# Substitutions in an antibody Fv modelled against a cold-shock protein

The target was a cold-shock protein from Gammaproteobacteria.

Target sequence: MERLTGKVKWFNDAKGLGFIKREEDSDVFVHYKSIACDGHKTLRKGQAVSFCLSDTDFGLQAIEVQIEKEAQLAASVSH

Starting Fv, numbered sequentially along each chain: VH: EVQLVESGGGLVQPGGSLRLSCAASGYTFTNYIIHWVRQAPGKGLEWVGMINPRNGNTRFNPNFKDRFTISADTSKNTAYLQMNSLRAEDTAVYYCATGEGGVASFGYWGQGTLVTVSS VL: DIQMTQSPSSLSASVGDRVTITCKSSQSIEDDDYDRNLLAWYQQKPGKAPKLLIYWADTLESGVPSRFSGSGSGTDFTLTISSLQPEDFATYYCQQSLNGLWTFGQGTKVEIK

Computed backbone of the complex, before any changes:
Amino acid sequence: MERLTGKVKWFNDAKGLGFIKREEDSDVFVHYKSIACDGHKTLRKGQAVSFCLSDTDFGLQAIEVQIEKEAQLAASVSH
Amino acid sequence: EVQLVESGGGLVQPGGSLRLSCAASGYTFTNYIIHWVRQAPGKGLEWVGMINPRNGNTRFNPNFKDRFTISADTSKNTAYLQMNSLRAEDTAVYYCATGEGGVASFGYWGQGTLVTVSS
Amino acid sequence: DIQMTQSPSSLSASVGDRVTITCKSSQSIEDDDYDRNLLAWYQQKPGKAPKLLIYWADTLESGVPSRFSGSGSGTDFTLTISSLQPEDFATYYCQQSLNGLWTFGQGTKVEIK
Repeated sequence: MERLTGKVKWFNDAKGLGFIKREEDSDVFVHYKSIACDGHKTLRKGQAVSFCLSDTDFGLQAIEVQIEKEAQLAASVSH
Repeated sequence: EVQLVESGGGLVQPGGSLRLSCAASGYTFTNYIIHWVRQAPGKGLEWVGMINPRNGNTRFNPNFKDRFTISADTSKNTAYLQMNSLRAEDTAVYYCATGEGGVASFGYWGQGTLVTVSS
Repeated sequence: DIQMTQSPSSLSASVGDRVTITCKSSQSIEDDDYDRNLLAWYQQKPGKAPKLLIYWADTLESGVPSRFSGSGSGTDFTLTISSLQPEDFATYYCQQSLNGLWTFGQGTKVEIK
């Protein structure tokens, strides 16, 4: 329901698993099936993402993960 | 950094009760599940149970369900293991442990607290 | 109710040896939802808490030396130390975590000769 933001800490393409780091909170597990895109579901270290949290038997994980635009970050750095 | 510190261990007679504490720091307490694991002298590791501090849900190794309870106080960042009807075979070092969700294993452990059940 | 059996119970080896420890589960511990094996390996030295080495059967925990590796799937899993070092004298435990129940193997004691 509430959308959060973070950056990809690492993602293993072969296994489809990784973590999203948050500025002032714990890292969140992400599985490739939870990436909200139609094509090849993958993430790269450093990508800005938005997501929702799901509480599971093993703890929190990210769902409905969306890759955010990189152009906004590049523009703010150039000034 | 994540830190877990157990306390409350000691000598207790058979049939007695004891409450152990696991004080957590260095992370948002409600983000991680807290587990209790014990180890009798010279023996292997045995999972006792867990609590999800976000919702209070617990699970237990069936061997302990009726004698042990687990609780958490989010205002103190502390989980508790209440042990009742203690037996000599409950003599062990008791650890609390936790880890990031999705890993399903224990990256962070306390130092352990010794419980001795002896007449 | 998933049981974990390690072998051997103990072993002696020399510095530099390749050491292999096995762990068998009584049923598959693959997580159907995420296609991963919920198997971890821990090292424990006398008087100390266990230390996580490997999770998801083959993923090395941060800060763990690369001489440690894990393999296997389903019911059969292996921890390998490629070149045994003096600091690797310890007891090693496997652990499964399928369906929100955690079970350890009985442990394997590795002695340096």

All structures and binding outcomes described here were predicted by computation, and none was measured.

## Light-chain loops L1 and L3

The first variant, light S97A, left predicted binding essentially unchanged. Serine and alanine at this CDR-L3 position both only grazed target F58, so the hydroxyl appeared dispensable. Hydrogen bonds formed elsewhere, from heavy N55 to target D55 and between the backbones of heavy G102 and target F58, but brought no net benefit. The starting design remained the current lead.

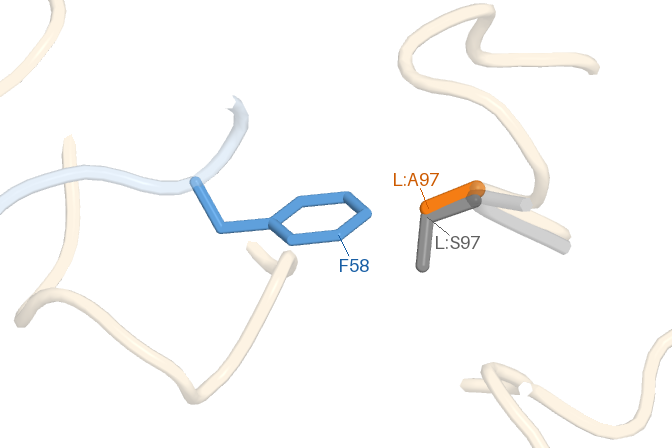
Light S97A is shown with target F58, with the old side chain in gray, the new one in orange and target residues in blue. Throughout, dashed lines are the polar contacts of just the one model drawn; the text goes by what most predictions agree on, which may be fewer bonds.

Predicted binding was also unchanged by light L38I, which was not retained. The CDR-L1 leucine had rested against target F58, whereas isoleucine, which branches closer to the backbone, made no consistent target contact. This particular hydrophobic contact therefore seemed to contribute little.

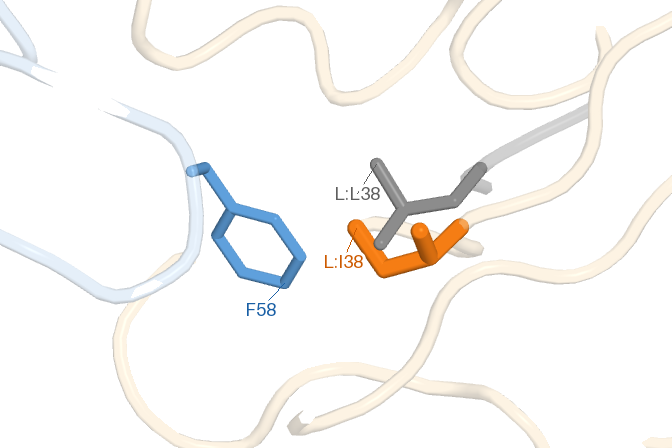
Light L38I is shown with target F58.

With light Y34H, predicted binding improved. The CDR-L1 tyrosine had lain against target H31 and Q61, forming a hydrogen bond involving the backbone with the first and another hydrogen bond with the second. Histidine kept only the packing against H31. Nearby, light R36 gained contact with target L17, and light L38 drew back from target F58. The smaller polar ring may have let the loop settle more comfortably, although the contacts alone did not explain the gain. This variant became the current lead.

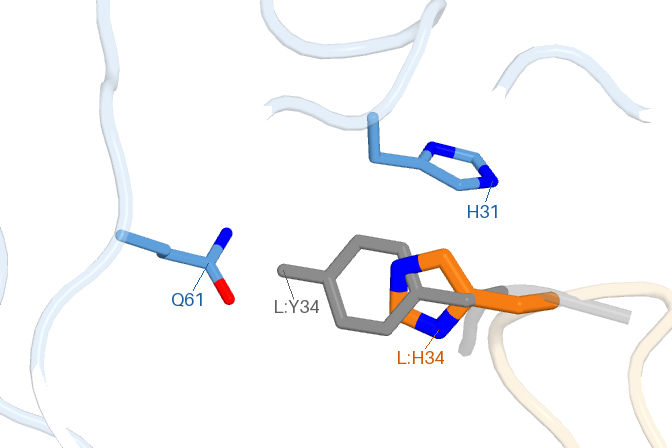
Light Y34H is shown with target H31 and Q61.

## Heavy-chain loops and the neighbouring light-chain surface

Heavy N52D sharply reduced predicted binding and was discarded. In the current lead, this CDR-H2 asparagine formed a hydrogen bond with target D55, but the variant could not be placed reliably on the target. Aspartate is similar in shape to asparagine, yet lacks its amide donor and carries a negative charge, so repulsion from target D55 was a likely cause.

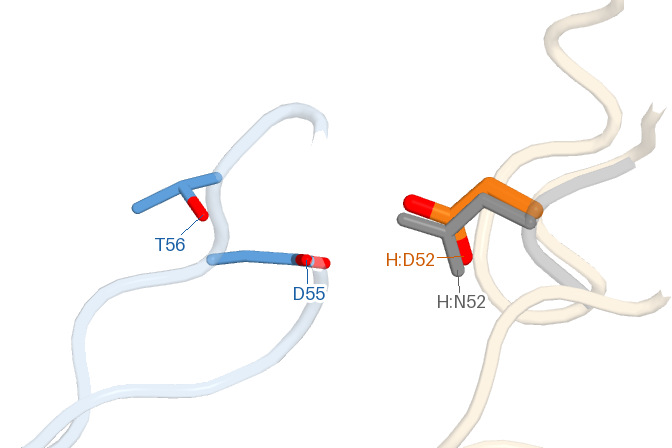
Heavy N52D, overlaid on the pose of the earlier design, is shown with target D55 and T56.

For heavy G101R/light R36L, predicted binding was greatly reduced, and the pair was dropped. Heavy G101 in CDR-H3 had sat just within reach of target F19, F29, F58, G59 and L60, while light R36 in CDR-L1 lay against target L17 and F29. No dependable complex emerged for the variant. A long, charged arginine may have overfilled the largely nonpolar space around the glycine, but shortening light R36 could also have been responsible.

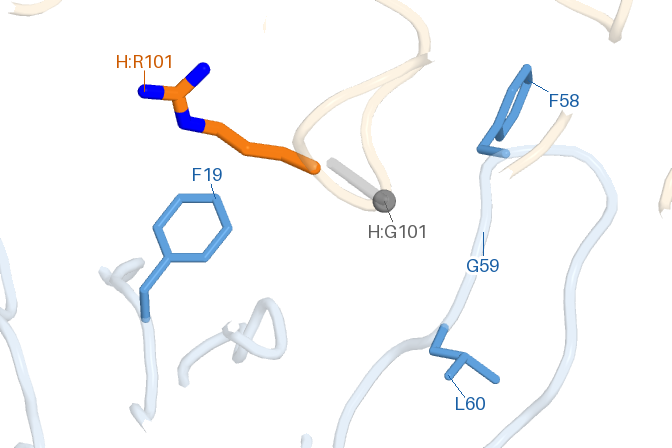
Heavy G101R is shown with target F19, F58, G59 and L60.

Light Y55L/S97H strongly reduced predicted binding and was not carried forward. Framework residue light Y55 had only brushed target W10, as light S97 had target F58, and the variant's binding mode was uncertain. Histidine might have crowded a site where serine and alanine both fitted, or the tyrosine might have supported the adjacent loops. The two effects could not be separated.

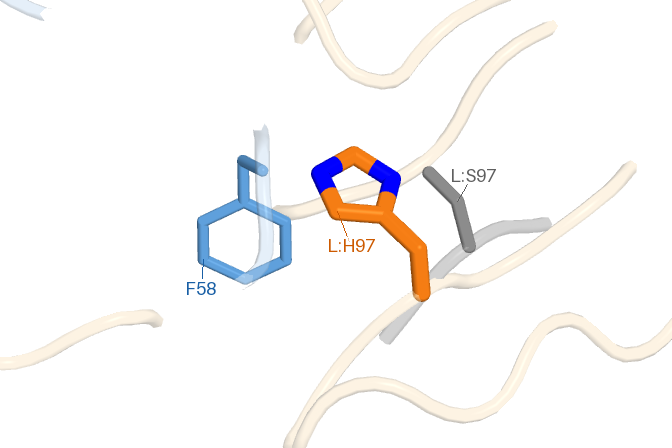
Light S97H is shown with target F58.

The next variant, light H34F/L38Y, showed much reduced predicted binding and left the current lead in place. Light H34 had rested on target H31, and light L38 had been at the margin of target F58. The new contacts could not be determined with confidence. Phenylalanine lacks the polar groups of both histidine and tyrosine at position 34, while tyrosine added bulk at position 38. Either could have unsettled CDR-L1.

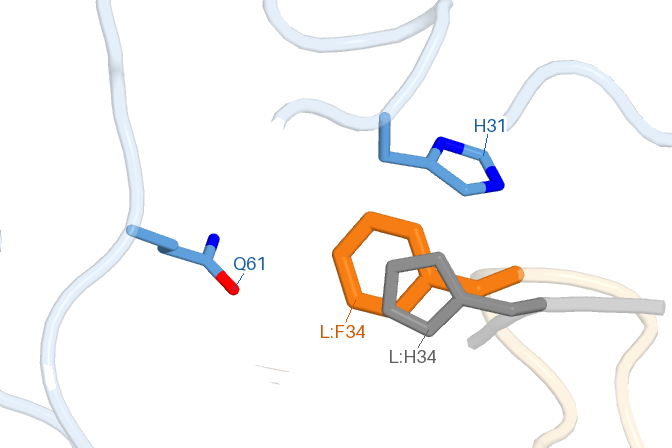
Light H34F is shown with target H31 and Q61.

Predicted binding was markedly reduced by heavy G102A/light D58L, which was also set aside. Heavy G102 had lightly contacted target F29 and F58, and light D58 in CDR-L2 had formed a salt bridge with target K15. The variant had no well-defined pose. Leucine could not maintain that charge pair, and even a methyl group might have crowded CDR-H3 or restricted its backbone, so neither substitution could be singled out.

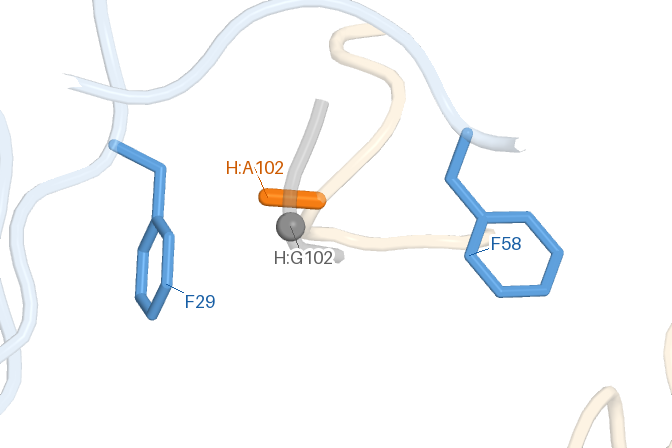
Heavy G102A is shown with target F29 and F58.

## The target's D57–F58 loop and the surface around its H31

Heavy N57K/light G100A improved predicted binding and became the current lead. Heavy N57 in CDR-H2 had made no persistent target contact, whereas lysine formed a salt bridge with target D57. In CDR-L3, light G100 had only skimmed target F58, and alanine now packed against both D57 and F58. A complementary charge and a small nonpolar addition each plausibly suited this loop, although their separate contributions were unknown.

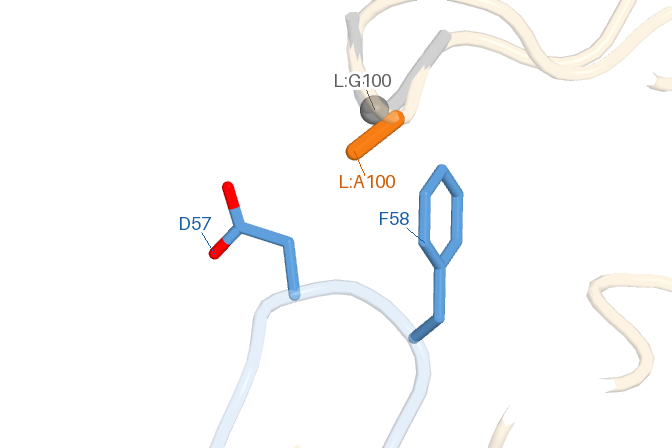
Light G100A is shown with target D57 and F58.

Light D35I left predicted binding unchanged and was not adopted. The CDR-L1 aspartate had scarcely reached target H31, while isoleucine lay against target L17, H31 and Y32. Heavy R54 also gained packing against target D55, but the backbone hydrogen bond between heavy G102 and target F58 disappeared. These gains and losses may have offset one another, so a broader hydrophobic contact was not enough by itself.

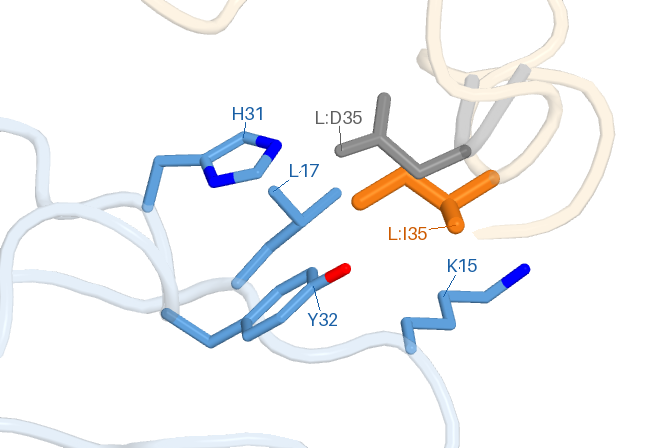
Light D35I is shown with target K15, L17, H31 and Y32.

With light D35H/L38W, predicted binding was reduced, and the current lead was kept. Histidine at position 35 rested against target K15, replacing the aspartate's slight contact with target H31. Tryptophan at position 38 contacted target F58, as leucine did in the current lead. Light D33 gained a hydrogen bond to target H31, but light W102 lost its packing against F58. The larger ring at position 38 may have competed for space around F58, though an effect of the histidine could not be excluded.

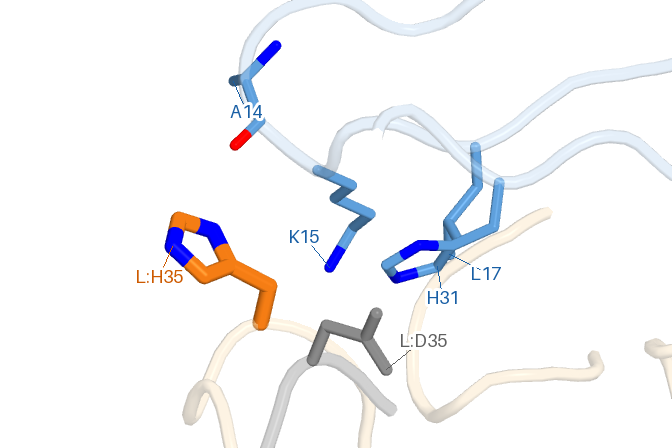
Light D35H is shown with target A14, K15, L17 and H31.

Heavy G102P/light A100V reduced predicted binding severely and was rejected. In the current lead, heavy G102 shared a backbone hydrogen bond with target F58, and light A100 fitted against target D57 and F58. The variant gave no trustworthy binding geometry. Proline constrains the backbone and lacks an amide hydrogen, while valine may have been too large for the alanine's space. Both variants that replaced heavy G102 fared poorly, consistent with a need for glycine, but each carried a second substitution.

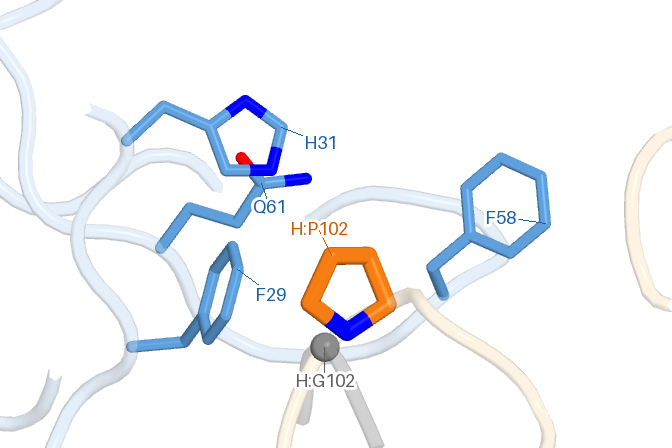
Heavy G102P is shown with target F29, H31, F58 and Q61.

## CDR-H2 and CDR-L3

Predicted binding was unchanged with heavy N52S, so asparagine was retained. Serine lost the hydrogen bond to target D55 and made no lasting target contact, while heavy R54 gained packing against D55. The bond was thus apparently expendable, suggesting that the earlier reduction with heavy N52D arose mainly from the added negative charge.

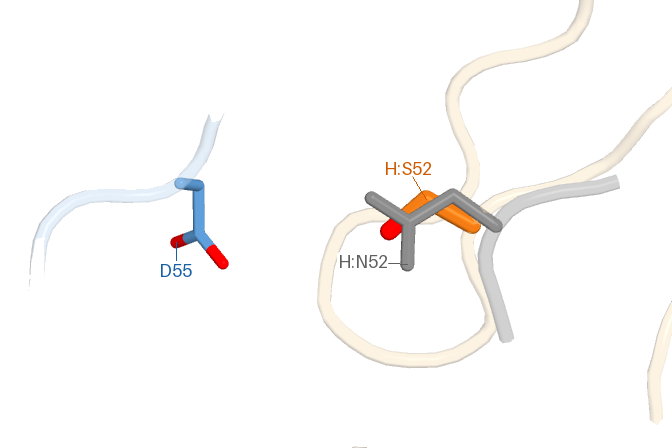
Heavy N52S is shown with target D55.

Heavy R59E left predicted binding far reduced and was not kept. This CDR-H2 arginine had formed a salt bridge with target D57, and after the charge reversal no reliable pose was found. Glutamate presumably replaced attraction with repulsion, echoing the result for heavy N52D beside the same acidic stretch.

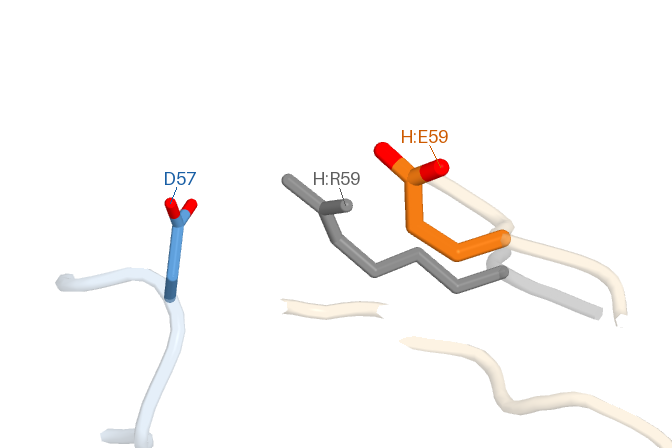
Heavy R59E is shown with target D57.

Light S97A/W102Y improved predicted binding, and both substitutions were carried forward. Alanine at position 97 still only grazed target F58. At position 102, also in CDR-L3, tryptophan had lain firmly against F58, whereas tyrosine made only slight contact. Because light S97A alone had been neutral, the tyrosine was the likelier contributor, but that comparison involved the starting design and the pair may have acted together. A smaller ring might have eased crowding, though the contacts offered no direct explanation.

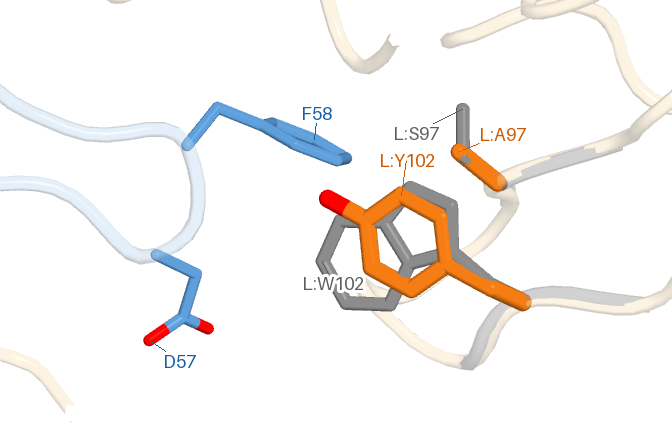
Light S97A/W102Y is shown with target D57 and F58.

## What the target wants from a binder

The best design combined heavy N57K with light Y34H/S97A/G100A/W102Y. Its predicted binding was greatly improved over the start, and its modelled interface was of moderate confidence.

Final Fv: VH: EVQLVESGGGLVQPGGSLRLSCAASGYTFTNYIIHWVRQAPGKGLEWVGMINPRNGKTRFNPNFKDRFTISADTSKNTAYLQMNSLRAEDTAVYYCATGEGGVASFGYWGQGTLVTVSS VL: DIQMTQSPSSLSASVGDRVTITCKSSQSIEDDDHDRNLLAWYQQKPGKAPKLLIYWADTLESGVPSRFSGSGSGTDFTLTISSLQPEDFATYYCQQALNALYTFGQGTKVEIK

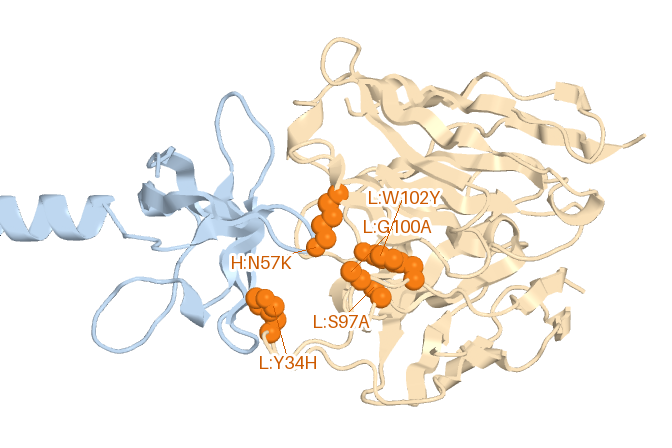
The whole final complex is shown with the target in pale blue, the binder in pale orange and the side chains that differ from the start as orange spheres.

The predictions favored positive or neutral polar side chains facing target D55 and D57. Heavy R54, K57 and R59 supplied salt bridges there, and heavy position 52 accepted asparagine or serine. Acidic residues at heavy 52 or 59 were the clearest changes to avoid.

Around target F58, the predictions favored modestly sized side chains. Heavy I33 and A104 and light L38 and A100 surrounded its ring, heavy G102 bonded to its backbone, and light A97 and Y102 stayed at the periphery. Keeping heavy G101 and G102 and avoiding extra bulk at light 38, 97 and 100 appeared prudent, although that evidence came from paired substitutions.

Beside target H31, histidine was preferred to tyrosine at light 34. Target L17, F19 and F29 were covered by light R36 and W56 and heavy E100 and V103. At the edges, light D58 paired with target K15, and heavy T28 and N31 hydrogen-bonded to the target's D25–S26 segment, though none of these covering or edge residues was tested alone. Across the series, charge complementarity and fit appeared to matter more to predicted binding than simply adding contacts.